Client: The target is a PUA domain-containing protein from Thermoprotei, possibly just one domain of it, and the starting binder is a nanobody of 116 residues. How does the starting design sit? Numbering runs straight along each chain.
Target sequence: MQIKREKPSKFELIQLKSVIAYQFGKEAVESIFKSNNSIEVSRYSTGRIRTVYINGEEALYFNPKIGLFSLSMYGASLIFPSIPKETKRIAVITEVFENYTKKTLLAPAVAWSTNDIRDGDEVFIVNENGELLALGKALLCHEEIKKIKRGKVALIKRKR
Starting binder sequence: EVQLVESGGGLVQAGGSLRLSCAASGSISDAGPIGWYRQAPGKQRVVVASILINGILYYSNSVKGRFTISRDNAKNTVYLQMNSLKPEDTAVYYCWLPYGPPNSYWGQGTQVTVSS

Folding the sequences together gives this model.
Amino acid sequence: MQIKREKPSKFELIQLKSVIAYQFGKEAVESIFKSNNSIEVSRYSTGRIRTVYINGEEALYFNPKIGLFSLSMYGASLIFPSIPKETKRIAVITEVFENYTKKTLLAPAVAWSTNDIRDGDEVFIVNENGELLALGKALLCHEEIKKIKRGKVALIKRKR
Amino acid sequence: EVQLVESGGGLVQAGGSLRLSCAASGSISDAGPIGWYRQAPGKQRVVVASILINGILYYSNSVKGRFTISRDNAKNTVYLQMNSLKPEDTAVYYCWLPYGPPNSYWGQGTQVTVSS
């Protein structure tokens, strides 16, 4: 990494907490901003936050086009145990996903999803028991996922 | 609160058939996905067959063509018809409702033993 890391300003810290609470809930904020965690950011040339580092590791990536964060697998590991089980999950059949090479999650692989999913959401791709397997971006809302027999349900962004 | 009770297990010779039932004490009639899982001694619980969120039926590769999952909403019951049984099918079979208030539910299991 060639990008300088520094502590966020007080105002930036409030903005980080607000956006994260919007996307993932207050429990995610509590997990990320524990008193013992070291918080640093890197910036785009415009001065806007680019990457959030927790304890020296990349955790969140800012997307300036939509004004929201995506997660690294490390970032997901920090928040996933703390957020409610009904939050932003698409479950897959483990046996199908183990050898899954496609970049999109197709309808026949989806076992269940949580009812809070909207098109474009950052989502946790989980096994049938709710254990984290991957990160994705929803292409359909929950009600559409319930109805679709064939086609794309989500982009697979990062696998464990 | 929903409780799931599996039944229909037993001892059967290879090539035989069994029909497992999963009866619920509460309503699951409009429920989304539900499935059958099995656990052999010393192994983890794995999926056998599932009714997916979109109504598609999933079967693990080891049981395709031999097992059939079905649901009877009037009886609040899910079935697993197991044909052409093999010794490798020996396990405790559980039904599982992964999405319901407030939590997912497992049954207590029913033993299936397939002798050679």

Consultant: It lies across two strand residues of the target, A111 and W112, and the loops and helices around them. From the binder's CDR1, P33 rests against both. In CDR2, I53 shares a backbone-to-backbone hydrogen bond with A111 and also contacts W112, S113 and K146, while L52 and Y58 cover the target's I93. Y58 also touches V96 and hydrogen-bonds to E95, N54 bonds near I148 and K149, and I56 sits against K149. In CDR3, W96 meets E128 and P98 meets W112. All of this is modelled: the structures are predictions, and each gain or loss in binding is a model's score of those predicted interfaces, not a measurement.

Client: The first mutant is P33A+I56Q+P98G, which touches CDR1, CDR2 and CDR3 at once. How does it do?

Consultant: It outperforms the starting design in silico, so all three mutations carry forward into the working design. A33 gives up proline's contact with W112 but gains a backbone-to-backbone hydrogen bond with A111. Q56 still sits against K149, and G98 only brushes W112. Nearby, V47 picks up I93 and E95, while L52 and Y58 lose I93. One inference is that a polar glutamine suits the charged K149 better than isoleucine does, but the three changes come together and none can be credited alone.

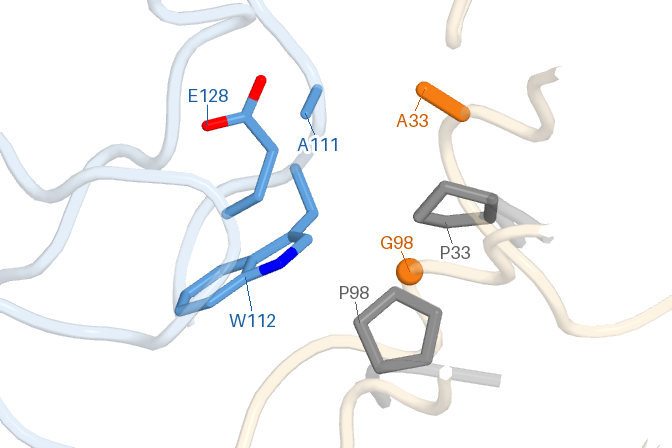
Close-up of P33A and P98G, with old side chains in gray, new ones in orange and the target's A111, W112 and E128 in blue. Throughout, dashed lines are the polar contacts of just the one model drawn; the text counts only contacts that most of the models share.

Client: Next is A33G+G100D+P102F. A33 faces A111, and G100 and P102 are CDR3 residues that make only light contact, with W112 and with K85 and E86. What happens?

Consultant: Computed binding goes down sharply, and the working design stays as it is. The model no longer places any of the three new residues against the target with confidence. With no reliable pose there are no contacts to compare, so the cause stays open, as does each mutation's share of it.

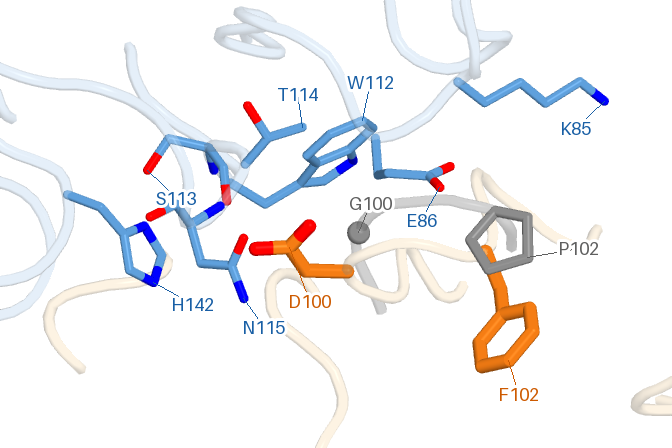
Close-up of G100D and P102F, with the target's K85, E86, W112, S113, T114, N115 and H142.

Client: Then P101R on its own. That CDR3 proline lies against the target's K85, E86, W112 and T114. Does arginine change the prediction?

Consultant: Yes, the mutant outperforms the working design, and P101R is carried forward. R101 has fewer partners than the proline, keeping only E86. Its positive charge opposite that acidic residue is a reasonable inference for the gain. There are shifts elsewhere too: L52 regains I93, and I53 regains its backbone hydrogen bond with A111 while A33 loses its own.

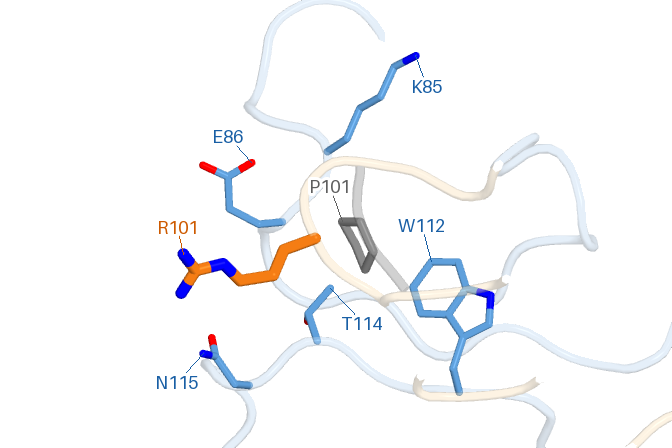
Close-up of P101R, with the target's K85, E86, W112, T114 and N115.

Client: Now G32V+W96S+G100E. G32 in CDR1 and G100 in CDR3 touch the target lightly, while W96 sits against W112 and E128 and hydrogen-bonds to the backbone of E128. What is the outcome?

Consultant: This one underperforms by a wide margin in silico and is dropped. V32 does gain contact with W112, and E100 forms a salt bridge with the target's K146. S96, however, has no steady contact with the target, and Y37 loses its hydrogen bond to E128. Losing the large aromatic side chain at 96 may outweigh the gains, although the mutations aren't tested separately.

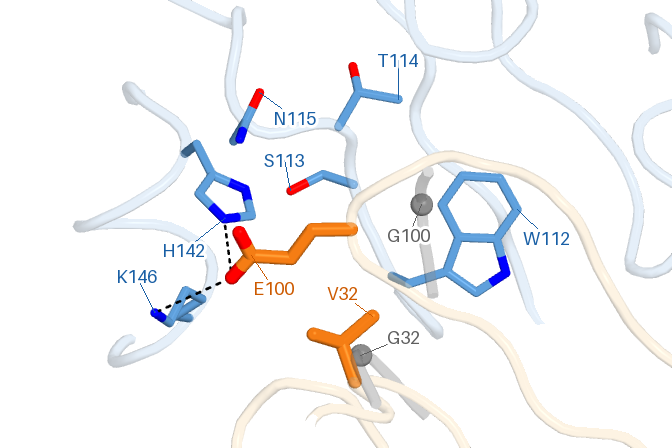
Close-up of G32V and G100E, with the target's W112, S113, T114, N115, H142 and K146.

Client: S104D is a single mutation in CDR3, where S104 hydrogen-bonds to the backbone of E128. How does aspartate fare there?

Consultant: Computed binding falls a long way, and S104 stays. D104 has no steady contact with the target, and Y37's hydrogen bond to E128 goes as well. New contacts from N61 to E95 don't make up for it. The likely reason is charge: aspartate brings a negative charge close to the negatively charged E128.

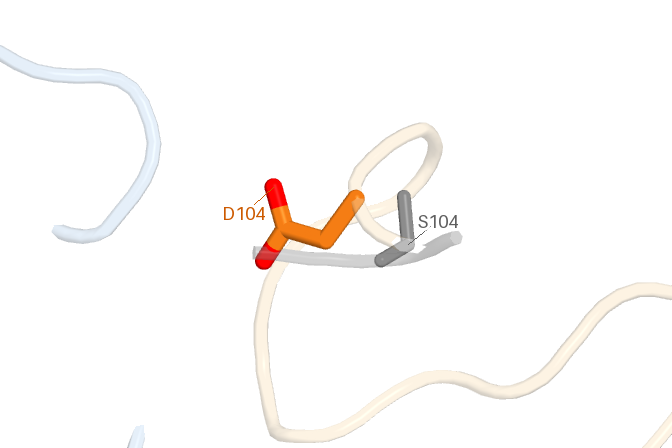
Close-up of S104D, the old binder laid onto the new pose, with no target residue close enough to be drawn.

Client: What about Q56I+G98L+R101P? At this point Q56 lies against K149, G98 grazes W112 and R101 meets E86.

Consultant: It is far worse than the working design in the predictions, so nothing is kept. I56 touches P108 as well as K149, and L98 gains real contact with W112. P101, though, only grazes E86 and W112, while Y58 loses its hydrogen bond to E95 and W96 loses the one to E128's backbone. Removing the positive charge near E86 may contribute, but the three mutations can't be separated.

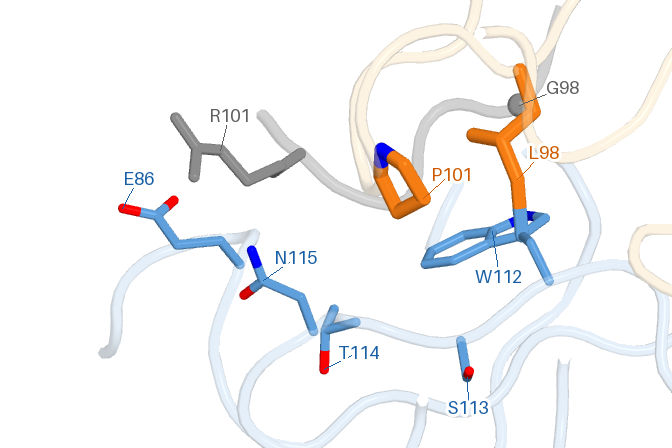
Close-up of G98L and R101P, with the target's E86, W112, S113, T114 and N115.

Client: The next mutant is S50N+L52A+G98N. S50 is a CDR2 residue just touching I93, L52 covers I93 and P108, and G98 is the CDR3 glycine by W112. Where does it land?

Consultant: Far below the working design in silico, which stays unchanged. N50 does no more than S50 did. A52 loses both I93 and P108 and just reaches V110 and A111. N98 gains W112, yet A33 loses its contacts and Y58 its hydrogen bond to E95. Alanine is probably too small to cover the greasy patch that leucine fills, though the other two mutations share the result.

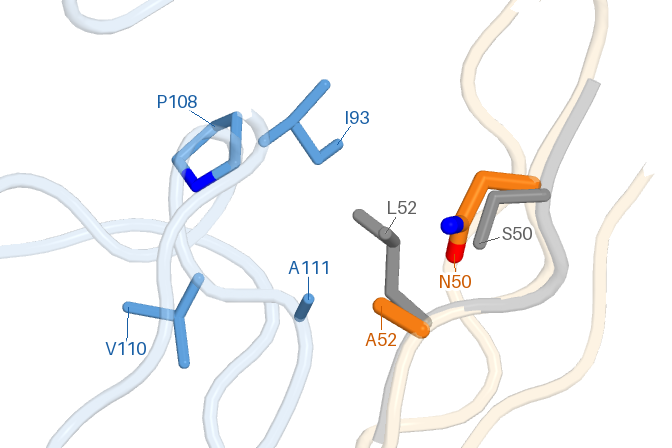
Close-up of S50N and L52A, with the target's I93, P108, V110 and A111.

Client: Consider I53E+G98L+R101P. I53 holds A111 by a backbone hydrogen bond and also touches W112 and K146. What does the model say?

Consultant: Another large drop in computed binding, and none of the three is kept. E53 stays near W112 and K146 but loses A111 altogether, including the backbone hydrogen bond. L98 and P101 both reach W112, and P102 gains K85, E86 and W112, so the mutant has new contacts and still scores poorly. A charged side chain may be a poor swap for greasy isoleucine against A111 and W112, but this bundle can't prove it.

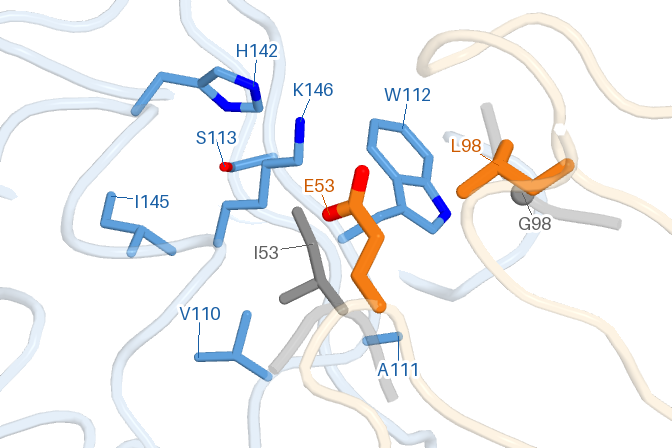
Close-up of I53E and G98L, with the target's V110, A111, W112, S113, H142, I145 and K146.

Client: I53E returns in G32R+I53E+N103K. G32 is still the lightly touching CDR1 glycine, and N103 in CDR3 lies against K85. Better or worse?

Consultant: Worse, though not by as much as most of the rejected mutants, and the working design holds. R32 gains contact with W112 and hydrogen bonds to N115 and the backbone of S113. E53 keeps the backbone hydrogen bond with A111 this time and adds one to S113's backbone. K103 leaves K85 and merely grazes N129, perhaps because two positive charges repel. Y58 also loses its hydrogen bond to E95. Which mutation costs most is unknown.

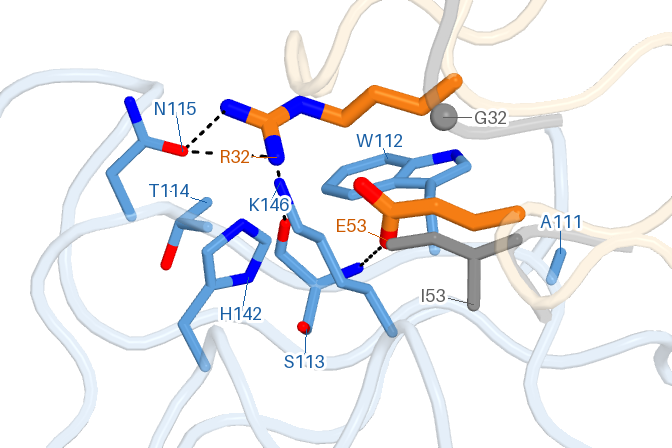
Close-up of G32R and I53E, with the target's A111, W112, S113, T114, N115, H142 and K146.

Client: G100M comes alone. The glycine makes only light contact with K85, E86, W112 and T114. Does a long, greasy side chain matter?

Consultant: Hardly: the mutant performs about the same as the working design, and G100 stays for now. M100 trades one set of light contacts for another, with W112, S113, T114 and H142. Y58 loses its hydrogen bond to E95 in this pose. The added bulk finds no firm partner, which may be why the score barely moves.

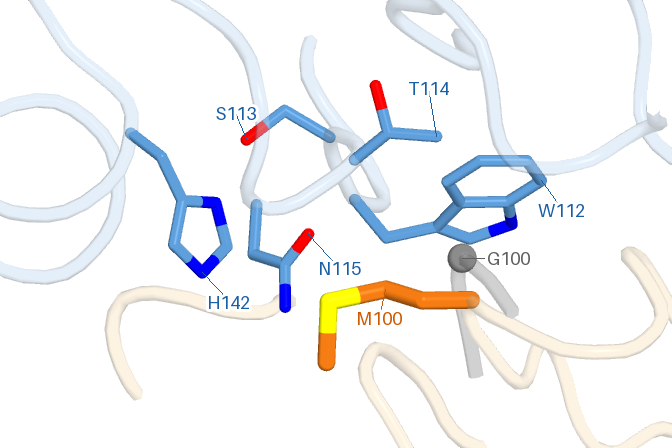
Close-up of G100M, with the target's W112, S113, T114, N115 and H142.

Client: How about G32S+N54S+G98K, with N54 being the CDR2 residue whose side chain hydrogen-bonds to the backbone of I148?

Consultant: It underperforms badly in silico and is set aside. S32 behaves much like the glycine, and K98 gains contact with W112. S54 loses the hydrogen bond at I148 and is left grazing K146, I148 and K149. Serine is shorter than asparagine, which may explain that loss. Y37's hydrogen bond to E128 disappears too, so the blame can't be pinned on one position.

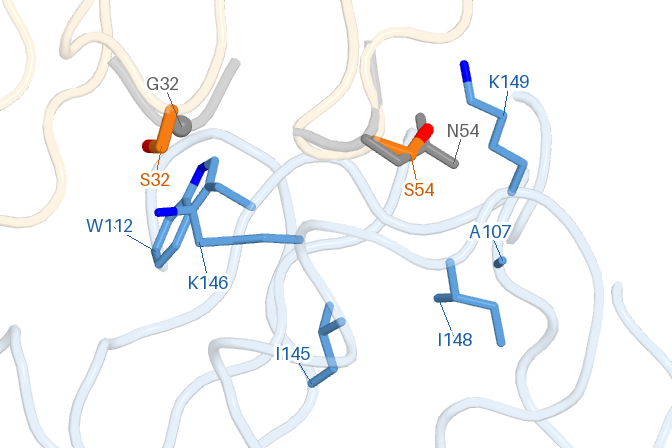
Close-up of G32S and N54S, with the target's A107, W112, I145, K146, I148 and K149.

Client: L52Q+G100T+N103K puts a polar side chain where L52 covers I93 and P108, along with two CDR3 mutations. What is the result?

Consultant: Computed binding drops heavily, and the working design remains. Q52 keeps both of leucine's contacts and even adds a hydrogen bond to P108's backbone, so its own contacts don't explain the fall. T100 touches lightly, as the glycine did. K103 loses K85 and has no steady partner, which again fits like charges repelling, but that is only one candidate among three mutations.

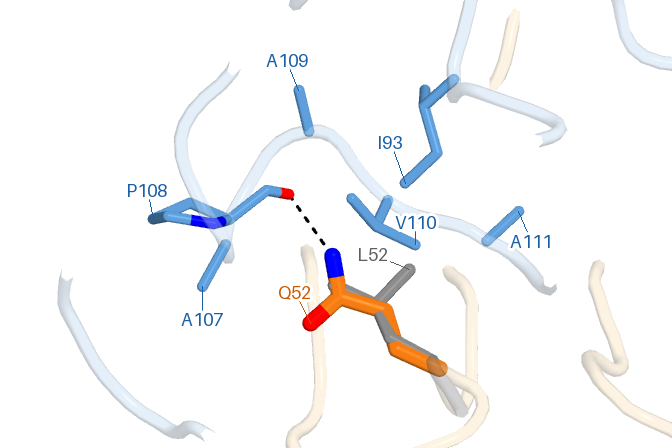
Close-up of L52Q, with the target's I93, A107, P108, A109, V110 and A111.

Client: N54E+Q56E+Y58Q changes three CDR2 residues together: N54 at I148, Q56 at K149, and Y58 at I93, E95 and V96. How does that go?

Consultant: The predicted binding is far poorer, so all three revert. The model gives no trustworthy placement for any of the new side chains. Since the pose itself is in doubt, the contacts can't say which change does the damage.

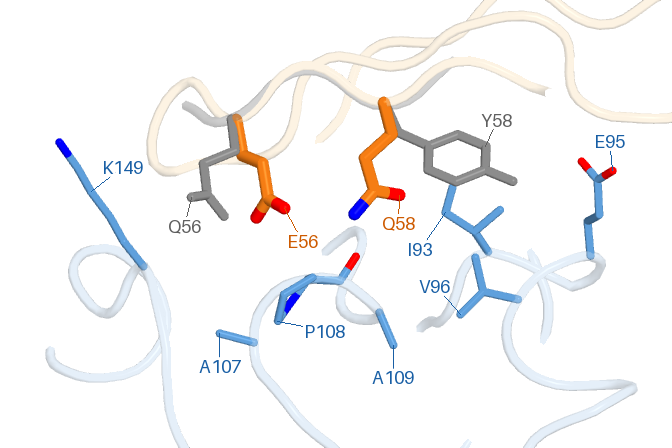
Close-up of Q56E and Y58Q, the mutant laid onto the earlier design's pose, with the target's I93, E95, V96, A107, P108, A109 and K149.

Client: Back to position 104, with S104N alone. What does asparagine do beside E128?

Consultant: It scores level with the working design, so serine stays in place. N104 keeps the hydrogen bond to E128's backbone and adds another to N129's, along with contact to N129. Against that, A33 loses W112 and N103 loses K85. Asparagine is polar but uncharged, which may be why it is tolerated here when aspartate isn't.

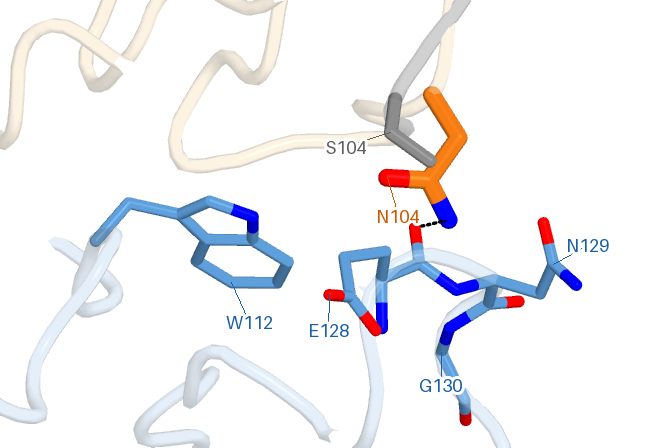
Close-up of S104N, with the target's W112, E128, N129 and G130.

Client: Now G32N+G100M+S104N, which combines those two single mutations with a new one in CDR1. Does the combination move anything?

Consultant: It does: the mutant outperforms the working design, and all three mutations are carried forward. N32 now lies against W112, which the glycine only brushed. N104 turns to W112, with a hydrogen bond and direct contact, and also touches N129. M100 has no steady partner, while W96 loses its hydrogen bond to E128 and R101 its firm contact with E86. G100M and S104N each do little alone, so the gain may come from N32 or from the combination. G32N isn't tested by itself.

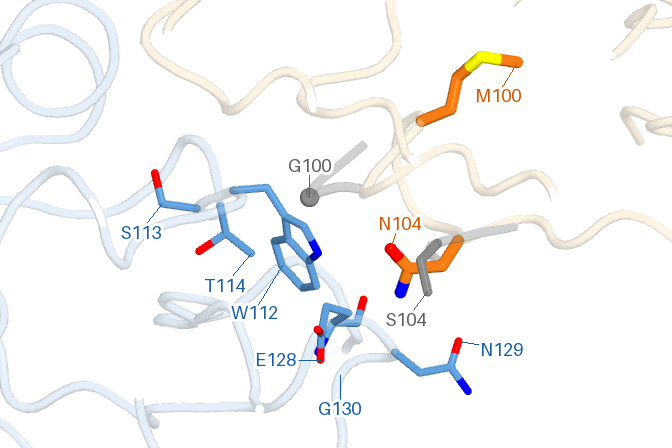
Close-up of G100M and S104N, with the target's W112, S113, T114, E128, N129 and G130.

Client: N104V then replaces that new asparagine with a greasy side chain. What follows?

Consultant: No real change in computed binding, and N104 stays. V104 still touches W112 but loses the hydrogen bond and N129, while G98 gains a backbone hydrogen bond to W112. Greasy contact with the tryptophan may roughly offset the lost polar ones.

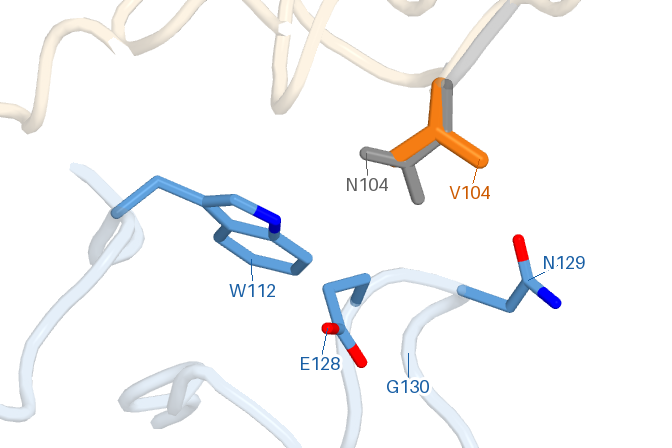
Close-up of N104V, with the target's W112, E128, N129 and G130.

Client: N54R+R101K+N103H is next. N54 bonds at I148 and K149, R101 now only grazes E86 and N115, and N103 hydrogen-bonds to K85. What is the prediction?

Consultant: Much weaker binding than the working design, so none of it is kept. R54 looks well connected, with contacts and hydrogen bonds at I148 and K149. K101 barely reaches N115, and H103 loses K85 with nothing steady in return. Another positive charge beside K149 may be unwelcome at 54, but the bundle leaves that unsettled.

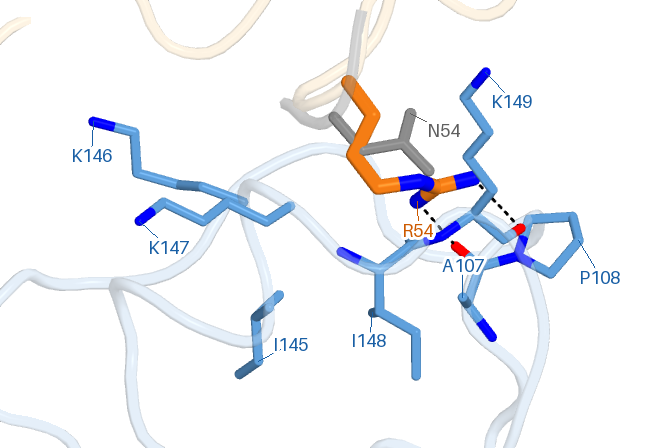
Close-up of N54R, with the target's A107, P108, I145, K146, K147, I148 and K149.

Client: And Y58K, alone, at the tyrosine that touches I93 and V96 and bonds to E95?

Consultant: It underperforms by a large margin in silico, and Y58 stays. K58 only grazes P108, losing I93, V96 and the hydrogen bond to E95. N32 and N104 also let go of W112. Lysine's charge could in principle suit E95, but it lacks the aromatic ring that covers I93 and V96, which is the likelier reason for the drop.

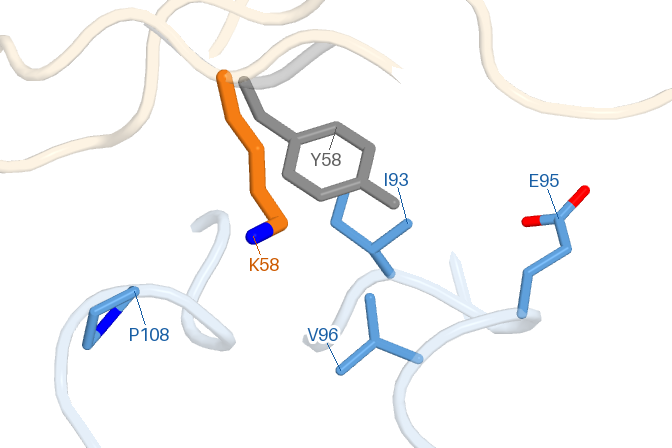
Close-up of Y58K, with the target's I93, E95, V96 and P108.

Client: Which design is the overall best, then, and how far has it come?

Consultant: The best is the working design with P33A+I56Q+P98G, P101R and G32N+G100M+S104N. It is predicted to bind far better than the starting design, though whether it really binds is unknown.
Final binder sequence: EVQLVESGGGLVQAGGSLRLSCAASGSISDANAIGWYRQAPGKQRVVVASILINGQLYYSNSVKGRFTISRDNAKNTVYLQMNSLKPEDTAVYYCWLGYMRPNNYWGQGTQVTVSS

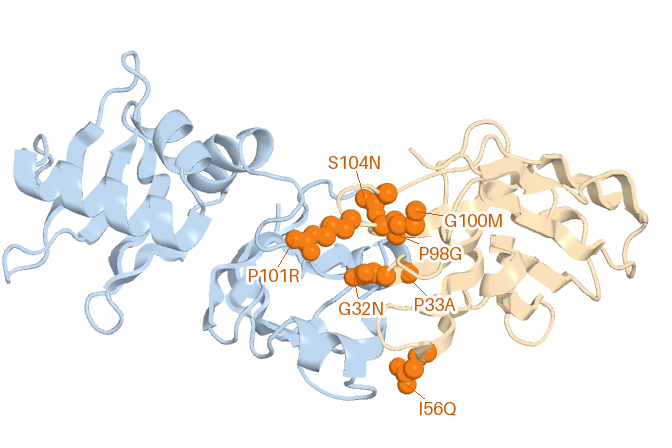
The whole final complex, with the target in pale blue, the binder in pale orange and the side chains that differ from the start as orange spheres.

Client: What does this target want from a binder?

Consultant: The predictions favor an aromatic residue at 58, over I93 and V96 and within reach of E95; this is the firmest lesson, because Y58K fails alone. At 104, beside W112, E128 and N129, they favor an uncharged side chain: serine, asparagine and valine score alike in single swaps, while aspartate fails. At 101, arginine beats proline near E86, even though its contact there is loose in the final design.

The rest is less certain, because the mutations come in groups. Greasy L52 over I93 and P108, greasy I53 against A111 and W112, and the broad aromatic W96 by W112 and E128 all look worth keeping, as every mutant that replaces them scores worse. The same holds for N54 at I148 and K149, and for N103 near K85, where added positive charge looks risky. Q56 by K149 and N32 against W112 appear only in groups that improve, so their own share is unproven. Position 100 tolerates glycine or methionine, while acidic residues there appear only in failing groups.

Above all, avoid judging a mutation by its new contacts alone: several mutants gain a hydrogen bond, a salt bridge or a hold on W112 and still lose computed binding.